How can a small helical protein cover a greasy surface while also satisfying the polar groups around it? That is the problem posed by this nuclear transport factor 2 family protein from Nocardia cyriacigeorgica, where aliphatic and aromatic side chains lie beside histidines, charged residues and exposed backbone. All structures and outcomes here come from computation, not from experiment.

The target sequence is: MASRSSTASFSPDVADTVRLDYTSLNGGEPVTVTPAQIVAAWRETLGGFDATQHLLGNHLVTVDGDRAVCTASFQATHRKSDAVGACLWTLGGTYRFDLVRAGGAWQISGVVMTATWGDGNRALLP

The starting binder, an 83-residue miniprotein, is: MNIFKKFFNLLPKNSSDSSDEAEEVILIVQLMNFFIQLAHKSEEEIDKFLKSLKSFFEDDENDEALKKVKEFLEKFFEFLKNN

The two are predicted to dock like this:
Amino acid sequence: MASRSSTASFSPDVADTVRLDYTSLNGGEPVTVTPAQIVAAWRETLGGFDATQHLLGNHLVTVDGDRAVCTASFQATHRKSDAVGACLWTLGGTYRFDLVRAGGAWQISGVVMTATWGDGNRALLP
Amino acid sequence: MNIFKKFFNLLPKNSSDSSDEAEEVILIVQLMNFFIQLAHKSEEEIDKFLKSLKSFFEDDENDEALKKVKEFLEKFFEFLKNN
């Protein structure tokens, strides 16, 4: 389902793809995906939790013409109340977002997540 | 300053000032983070959330920033419903 071709877009001018680099957590290589594939992946990853809270802060931005980079700290907590063992898993680290201006609008074109610590029941995260 | 005040002051201006562009970028990142976390919610939960947001914004139709926020939110949730 998530791999199906999609005509949906945030911008009517451009069909977007996004480079995702979550290799600090998952290993492997960065992937290039559509927004529909990103949403499907988040539904699969987060759908089993009864609560999630993904917080960003400490945003720093550099703008260079039609390109921008935003870095931020993150803390992402996941709760599964019916878990065997502890019911929380928290991951912390930094994000880097790459953006391009297209058609007069800024769009996210890349995401790098760098996980630097975790606490709680790691087995809760699929 | 709350995130909604920041958003309303920046989006409708179409400014070329690099400080204004930086705030727009930050807002896009924050909105994406917030709404992608709703991606695993049911259609019923999303509909409830949209109704509460619509009520919150309904009284300020002449505010160009509020209109743009509303349009962004509607497009994003329509995207979620269709994918």
């Amino acid at each position: 389902m998530a791999s199906r071709s999609s005509t949906a877009s945030f911008s009517p001018d451009v069909a977007d793809t996004v480079r995702l680099d979550y290799t600090s957590l998952n290993g492997g290589e960065p992937v290039t995906v559509t927004p529909a594939q990103i949403v499907a992946a988040w539904r699969e990853t987060l759908g089993g939790f009864d609560a999630t809270q993904h917080l960003l802060g400490n945003h720093l931005v550099t703008v260079d013409g039609d390109r921008a980079v935003c870095t931020a700290s993150f803390q992402a907590t996941h709760r599964k109340s019916d878990a065997v063992g502890a019911c929380l898993w928290t991951l912390g680290g930094t994000y880097r977002f790459d953006l391009v201006r297209a058609g007069g609008a800024w769009q996210i074109s890349g995401v790098v997540m760098t996980a630097t610590w975790g606490d709680g029941n790691r087995a809760l995260l699929p | 300053m709350n995130i909604f005040k920041k958003f309303f002051n920046l989006l409708p201006k179409n400014s070329s000032d690099s400080s204004d562009e930086a705030e727009e970028v930050i807002l896009i990142v924050q909105l994406m983070n917030f709404f992608i976390q709703l991606a695993h919610k049911s259609e019923e939960e999303i509909d409830k959330f949209l109704k509460s947001l619509k009520s919150f914004f309904e009284d300020d139709e002449n505010d160009e920033a509020l209109k743009k926020v509303k349009e962004f939110l509607e497009k994003f949730f329509e995207f979620l419903k269709n994918n």

The binder meets the target mainly through its first helix, with help from its third. Each design is compared with the baseline, the best so far, and the changes are always to the binder.

What happens on changing valine 25 to tyrosine and methionine 32 to leucine? The design ranks far worse, and no reliable pose emerges. In the baseline, Val25 sits against the target's Val61, Leu99 and Trp106, and Met32 against its Phe10 and Ile108. Tyrosine may be too bulky for the first patch, though either change could be responsible.

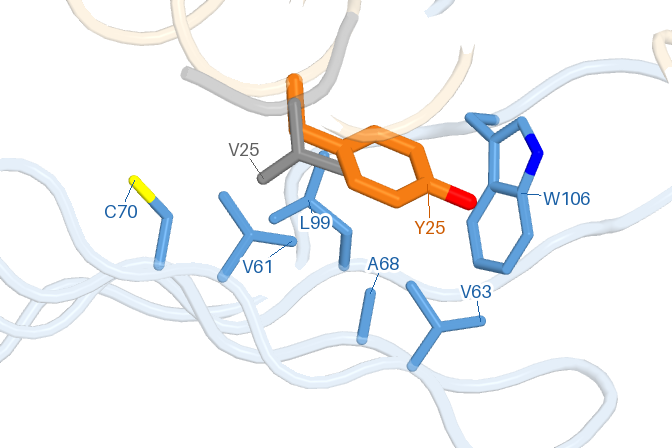
Valine 25 to tyrosine near Val61, Leu99 and Trp106, with the old side chain gray, the new one orange and target residues blue. Only one of the repeated predictions is pictured each time, with dashes for its possible hydrogen bonds; the text counts only contacts that most of the models share.

How about valine 25 to threonine with isoleucine 36 to valine? This ranks worse, again without a dependable pose. Threonine resembles valine in shape but would bring a hydroxyl into a nonpolar patch, while a shorter residue 36 might lose its hold on the target's Trp42.

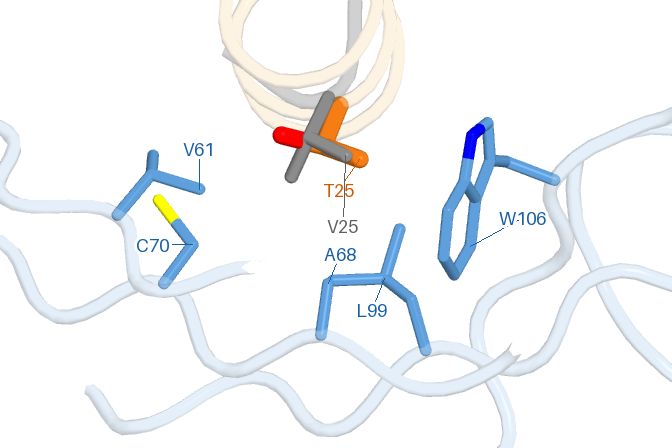
Valine 25 to threonine, near the target's Val61, Leu99 and Trp106.

What comes of phenylalanine 4 to proline and isoleucine 36 to glutamine? The pair is predicted to bind better and becomes the baseline. Loop position 4 has no lasting target contact either way. Gln36, on the first helix, keeps the target's Trp42 and adds Leu46, plausibly through its longer reach. The binder's Ala39 also gains Trp42, and its Phe72 meets the target's Pro12.

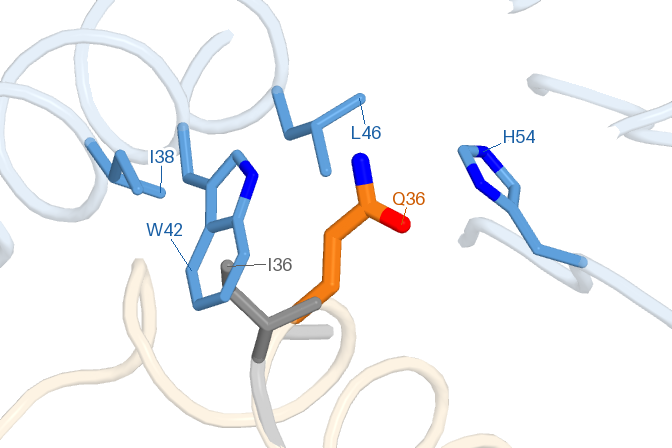
Isoleucine 36 to glutamine, beside the target's Trp42 and Leu46.

Does changing alanine 39 to valine and asparagine 83 to glutamine matter? The ranking hardly moves. Val39, ending the first helix, touches the target's Trp42 and Arg43, but both changed positions lose hydrogen bonds to Arg43. Added packing may simply offset lost polar contacts.

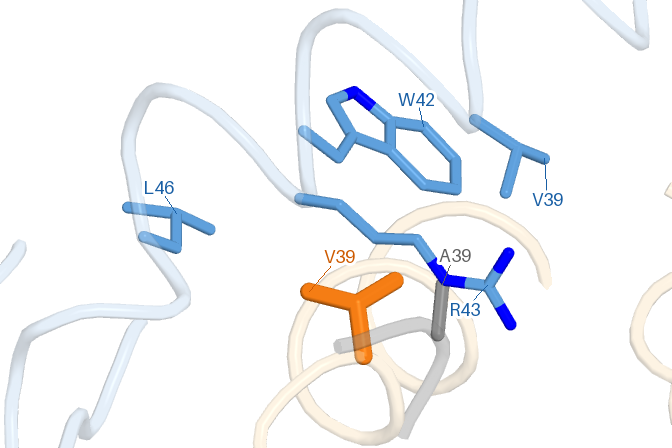
Alanine 39 to valine, beside the target's Trp42 and Arg43.

What about glutamine 36 to proline, histidine 40 to phenylalanine and glutamate 74 to valine? Predicted binding is worse. Pro36 gives up the target's Leu46, Phe40 in the following loop gives up its Arg43, and position 74 stays clear of the interface. Proline, which lacks a backbone NH, may also disturb the helix.

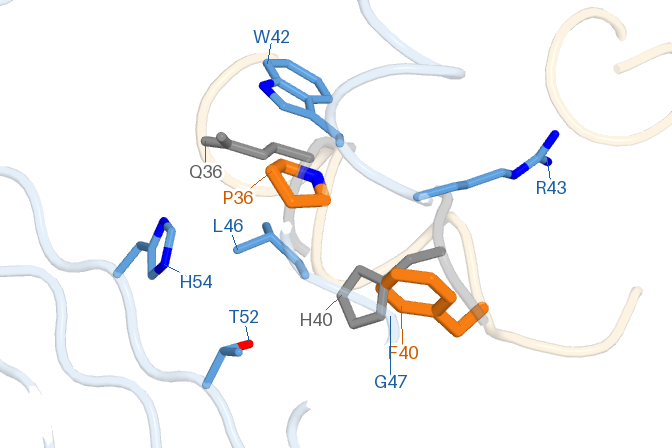
Glutamine 36 to proline and histidine 40 to phenylalanine, near the target's Trp42, Arg43 and Leu46.

How does the binder fare with glutamine 30 to leucine, methionine 32 to leucine and glutamine 36 to leucine? It ranks about level with the baseline. Leu30 rests more firmly on the target's His59, Leu32 trades its Trp42 for Phe10, and Leu36 trades its Leu46 for Ile38. The extra hydrocarbon seems mostly to reshuffle contacts. Since Leu32 is tolerated here, tyrosine looks the likelier cause of the first design's setback.

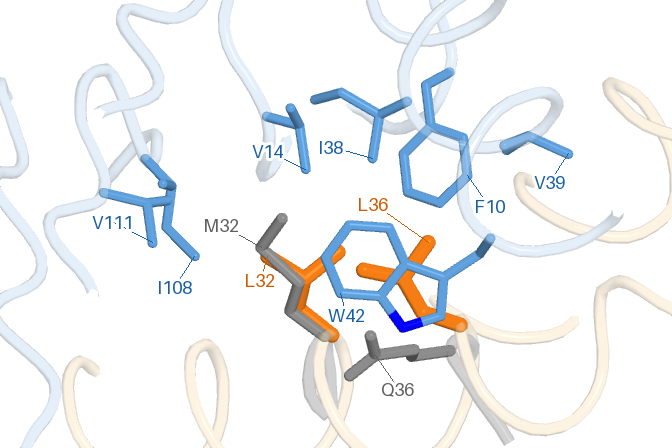
Methionine 32 to leucine and glutamine 36 to leucine, near the target's Phe10, Ile38 and Trp42.

And alanine 22 to arginine with lysine 75 to leucine? Predicted binding is essentially unchanged. Arg22 touches the target's Val61 as alanine does, suggesting room for a long side chain. On the third helix, Leu75 leaves the target's Pro12 and only grazes Ser9.

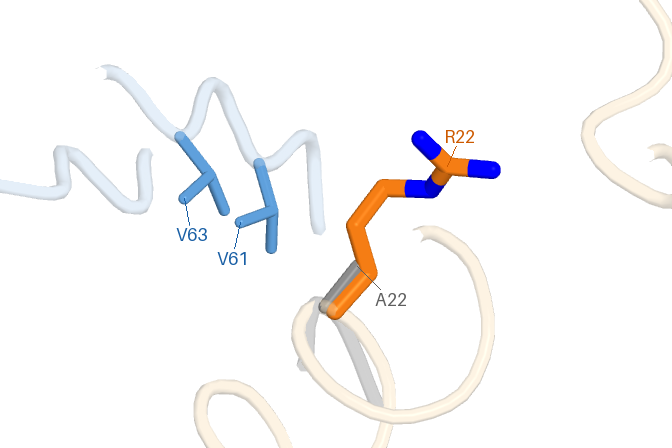
Alanine 22 to arginine, near the target's Val61 and Val63.

What follows from glutamate 24 to proline and phenylalanine 35 to glutamine? The design ranks far worse, and its placement becomes uncertain. In the baseline, Glu24 leans on the target's Trp106, while Phe35 just brushes its Asp13 and Trp42. Proline could distort the main binding helix, and losing the ring could loosen the binder's own packing.

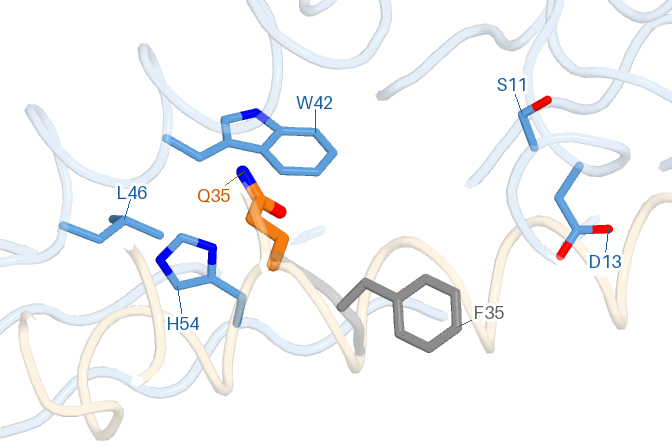
Phenylalanine 35 to glutamine, near the target's Asp13 and Trp42.

What if the changes are valine 25 to threonine and alanine 39 to arginine? Predicted binding is far worse, with no trustworthy pose. Both designs with Thr25 lose ground, hinting that its hydroxyl is unwelcome. Arg39 could also hurt, putting bulk and positive charge where alanine nestles by the target's Trp42 and Arg43.

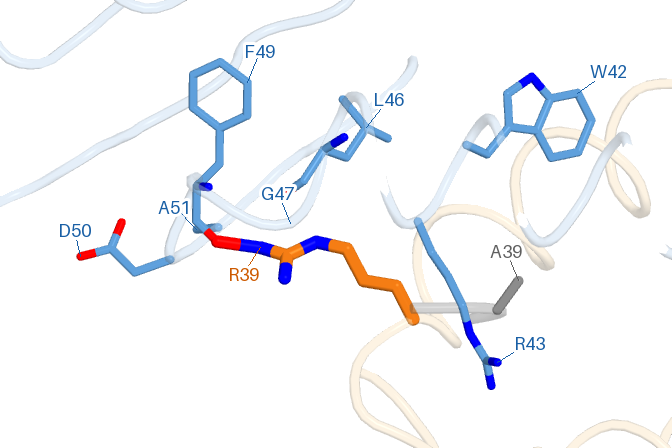
Alanine 39 to arginine, near the target's Trp42 and Arg43.

Where do leucine 10 to arginine, glutamine 30 to aspartate and asparagine 83 to glutamine lead? They rank better, and all are carried forward. Loop position 10, previously without a steady partner, forms a salt bridge with the target's Asp13. Asp30 turns a glancing contact with the target's His59 into a hydrogen bond, and Gln83 swaps a hydrogen bond to its Arg43 for packing on Ala40 and Arg43. The new polar pairs plausibly help, though none is tested alone.

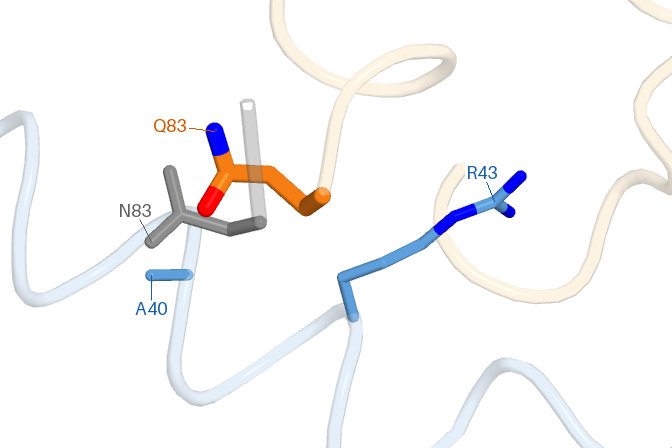
Asparagine 83 to glutamine by the target's Ala40 and Arg43, with the old binder laid onto the new pose.

What is the effect of histidine 40 to phenylalanine and phenylalanine 79 to alanine? The result ranks worse. Position 40 shifts from the target's Phe49 and Ala51 to Leu46 and Gly47, keeping Thr52. Ala79 no longer reaches the target's Ala36 and Val39, probably weakening the third helix's support.

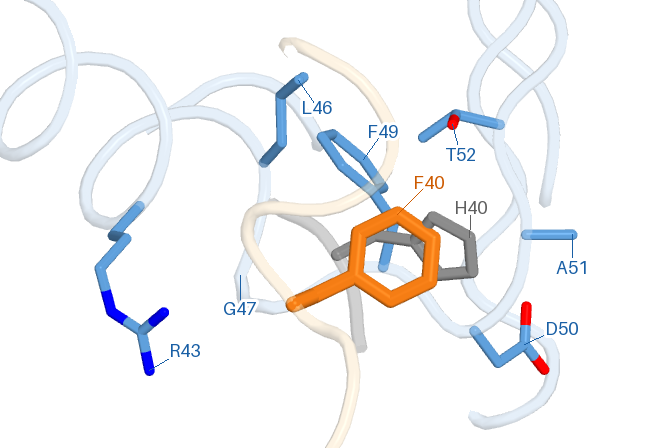
Histidine 40 to phenylalanine, near the target's Leu46, Gly47 and Thr52.

How do lysine 41 to tyrosine and phenylalanine 76 to leucine compare? They are predicted to bind worse. Tyr41 loses a backbone hydrogen bond to the target's Arg43, and Leu76 loses its Phe10 and Val39. Again, removing a ring from the third helix leaves hydrophobic partners behind.

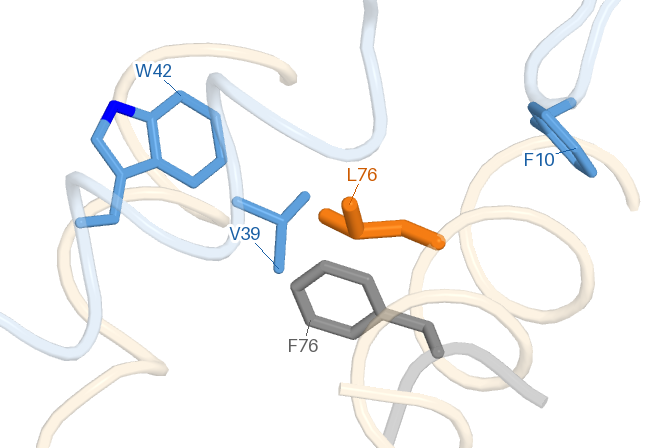
Phenylalanine 76 to leucine, near the target's Phe10 and Val39.

What do methionine 32 to phenylalanine and glutamine 37 to glutamate bring? The ranking stays much the same. Phe32 keeps the target's Ile38, Trp42 and Ile108 and adds Phe10, Val14, Phe97 and Val111. Glu37 keeps a hydrogen bond to the target's His54 backbone and adds one to Thr52, but loses packing on Gln53 and His54. The contacts alone do not explain the tie.

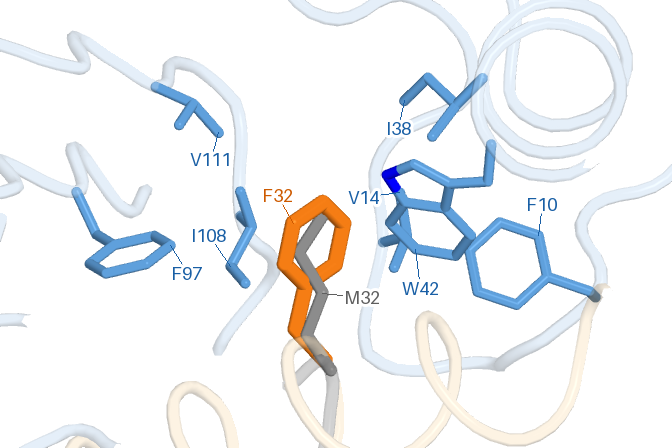
Methionine 32 to phenylalanine, among the target's Phe10, Trp42, Phe97 and Ile108.

Is anything altered by alanine 22 to methionine and valine 25 to isoleucine? Predicted binding holds steady. Met22 stays on the target's Val61, and Ile25 on its Val61, Leu99 and Trp106. That patch apparently accepts a slightly larger side chain that remains branched and nonpolar.

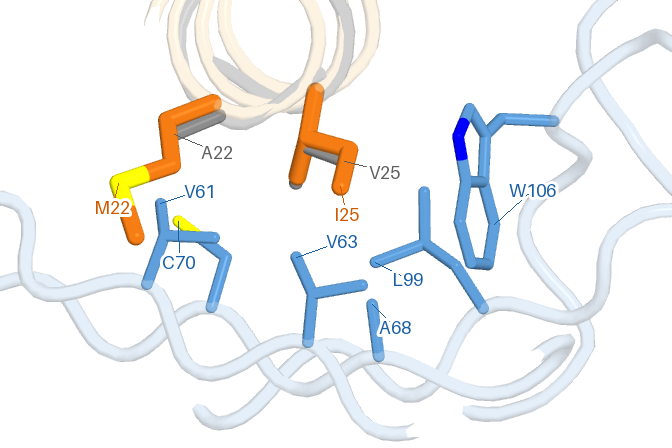
Alanine 22 to methionine and valine 25 to isoleucine, near the target's Val61, Leu99 and Trp106.

What about methionine 32 to phenylalanine with phenylalanine 72 to asparagine? This ranks better and is the new baseline. Phe32 again spreads across the target's hydrophobic hollow, from Phe10 to Phe97 and Val111. Asn72 replaces packing on the target's Phe10 and Ser11 with a hydrogen bond to Ser11 and contact with Pro12. The binder's Lys68 takes over from Arg10 in pairing with the target's Asp13. Since Phe32 only ties alongside Glu37, the accompanying change seems to matter.

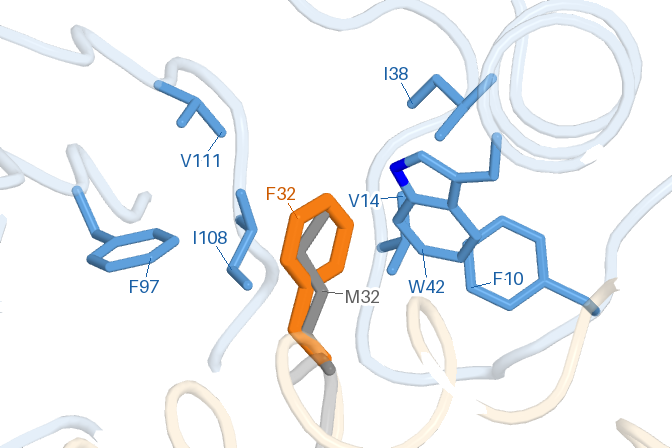
Methionine 32 to phenylalanine, among the target's Phe10, Val14, Trp42 and Phe97.

How does isoleucine 28 to leucine do with glutamine 36 to leucine? The pair ranks worse. Leu28 keeps the target's Trp106 but loses Asp13 and Ile108, while Leu36 exchanges the target's Leu46 for Phe10 and Ile38. The binder's Phe32, Phe35 and Ala39 all lose Trp42. Leu36 is tolerated in an earlier design, so the cost may lie in the altered branching at 28 or in crowding beside Phe32.

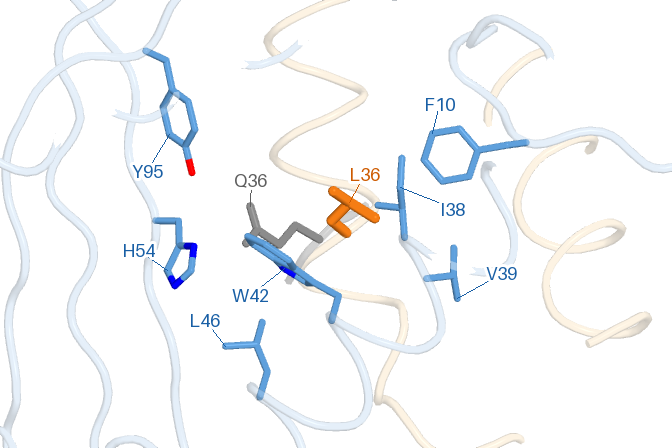
Glutamine 36 to leucine, near the target's Phe10, Ile38 and Trp42.

What results from valine 25 to isoleucine and phenylalanine 35 to leucine? The design is predicted to bind better, and both changes are kept. Ile25 has the same partners as valine, while Leu35 holds the target's Phe10 and releases Trp42. Hydrogen bonds appear from the binder's Glu21 to the target's Trp106, and from its Gln37 to the target's Thr52. Ile25 brings no gain alongside Met22, so the smaller residue 35 may be helping the helix settle.

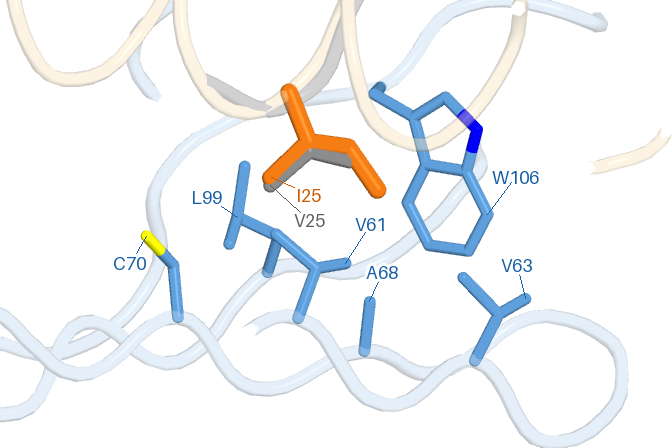
Valine 25 to isoleucine, near the target's Val61, Leu99 and Trp106.

What happens with aspartate 30 to leucine, phenylalanine 32 to methionine and phenylalanine 76 to tyrosine? It ranks far worse. Leu30 touches the target's Leu56 and His59 but forfeits the hydrogen bond. Met32 loses the target's Phe10, Val14, Phe97 and Val111. Tyr76 gains a hydrogen bond to the target's Ser11 but gives up Trp42 and a backbone pairing with Phe10. Any of these losses could contribute.

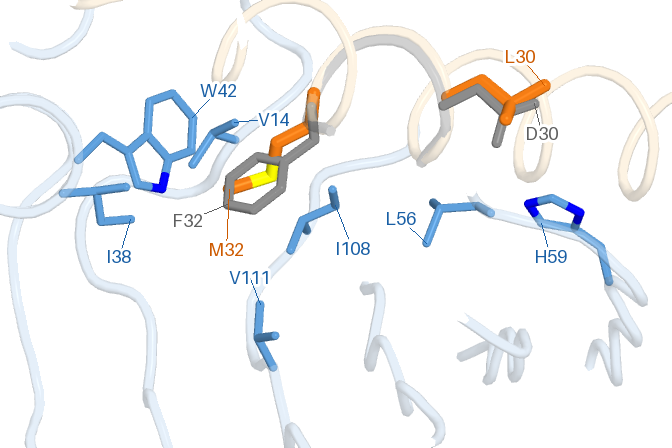
Aspartate 30 to leucine and phenylalanine 32 to methionine, near the target's His59, Trp42 and Ile108.

The best design overall carries Pro4, Arg10, Ile25, Asp30, Phe32, Leu35, Gln36, Asn72 and Gln83. It ranks far better than the start, with a confidently predicted interface.

Its sequence is: MNIPKKFFNRLPKNSSDSSDEAEEIILIVDLFNFLQQLAHKSEEEIDKFLKSLKSFFEDDENDEALKKVKENLEKFFEFLKNQ

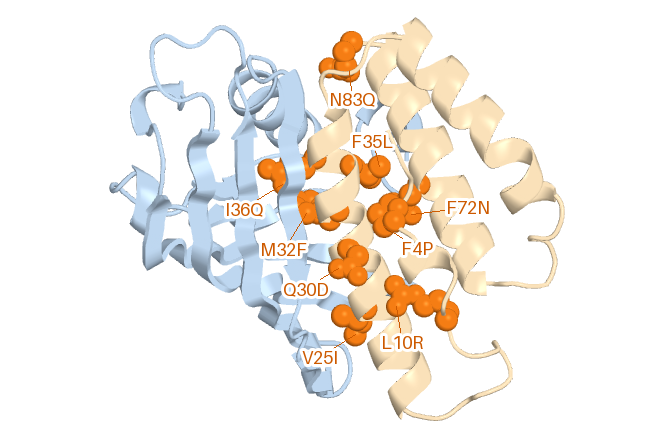
The whole final complex, with the target pale blue, the binder pale orange and side chains that differ from the start as orange spheres.

The predictions favor an unbroken first helix with a nonpolar face: isoleucine or valine at 25 against the target's Val61, Leu99 and Trp106, isoleucine at 28, valine at 29, phenylalanine at 32 in the hollow, and leucine at 35. On the third helix, they favor keeping Phe76 and Phe79 over the target's Phe10 and Val39.

Around that core, they favor polar residues with partners. The binder's Glu21 meets the target's Arg101 and Trp106, Asp30 its His59, Asn33 and Gln37 its His54 backbone, Gln36 its Trp42 and Leu46, and Lys68 and Asn72 its loop from Ser11 to Asp13.

Although every change is tested in combination, the predictions argue against tyrosine or threonine at binder position 25, proline within the first helix, arginine at 39, phenylalanine at 40, and smaller side chains at 76 or 79.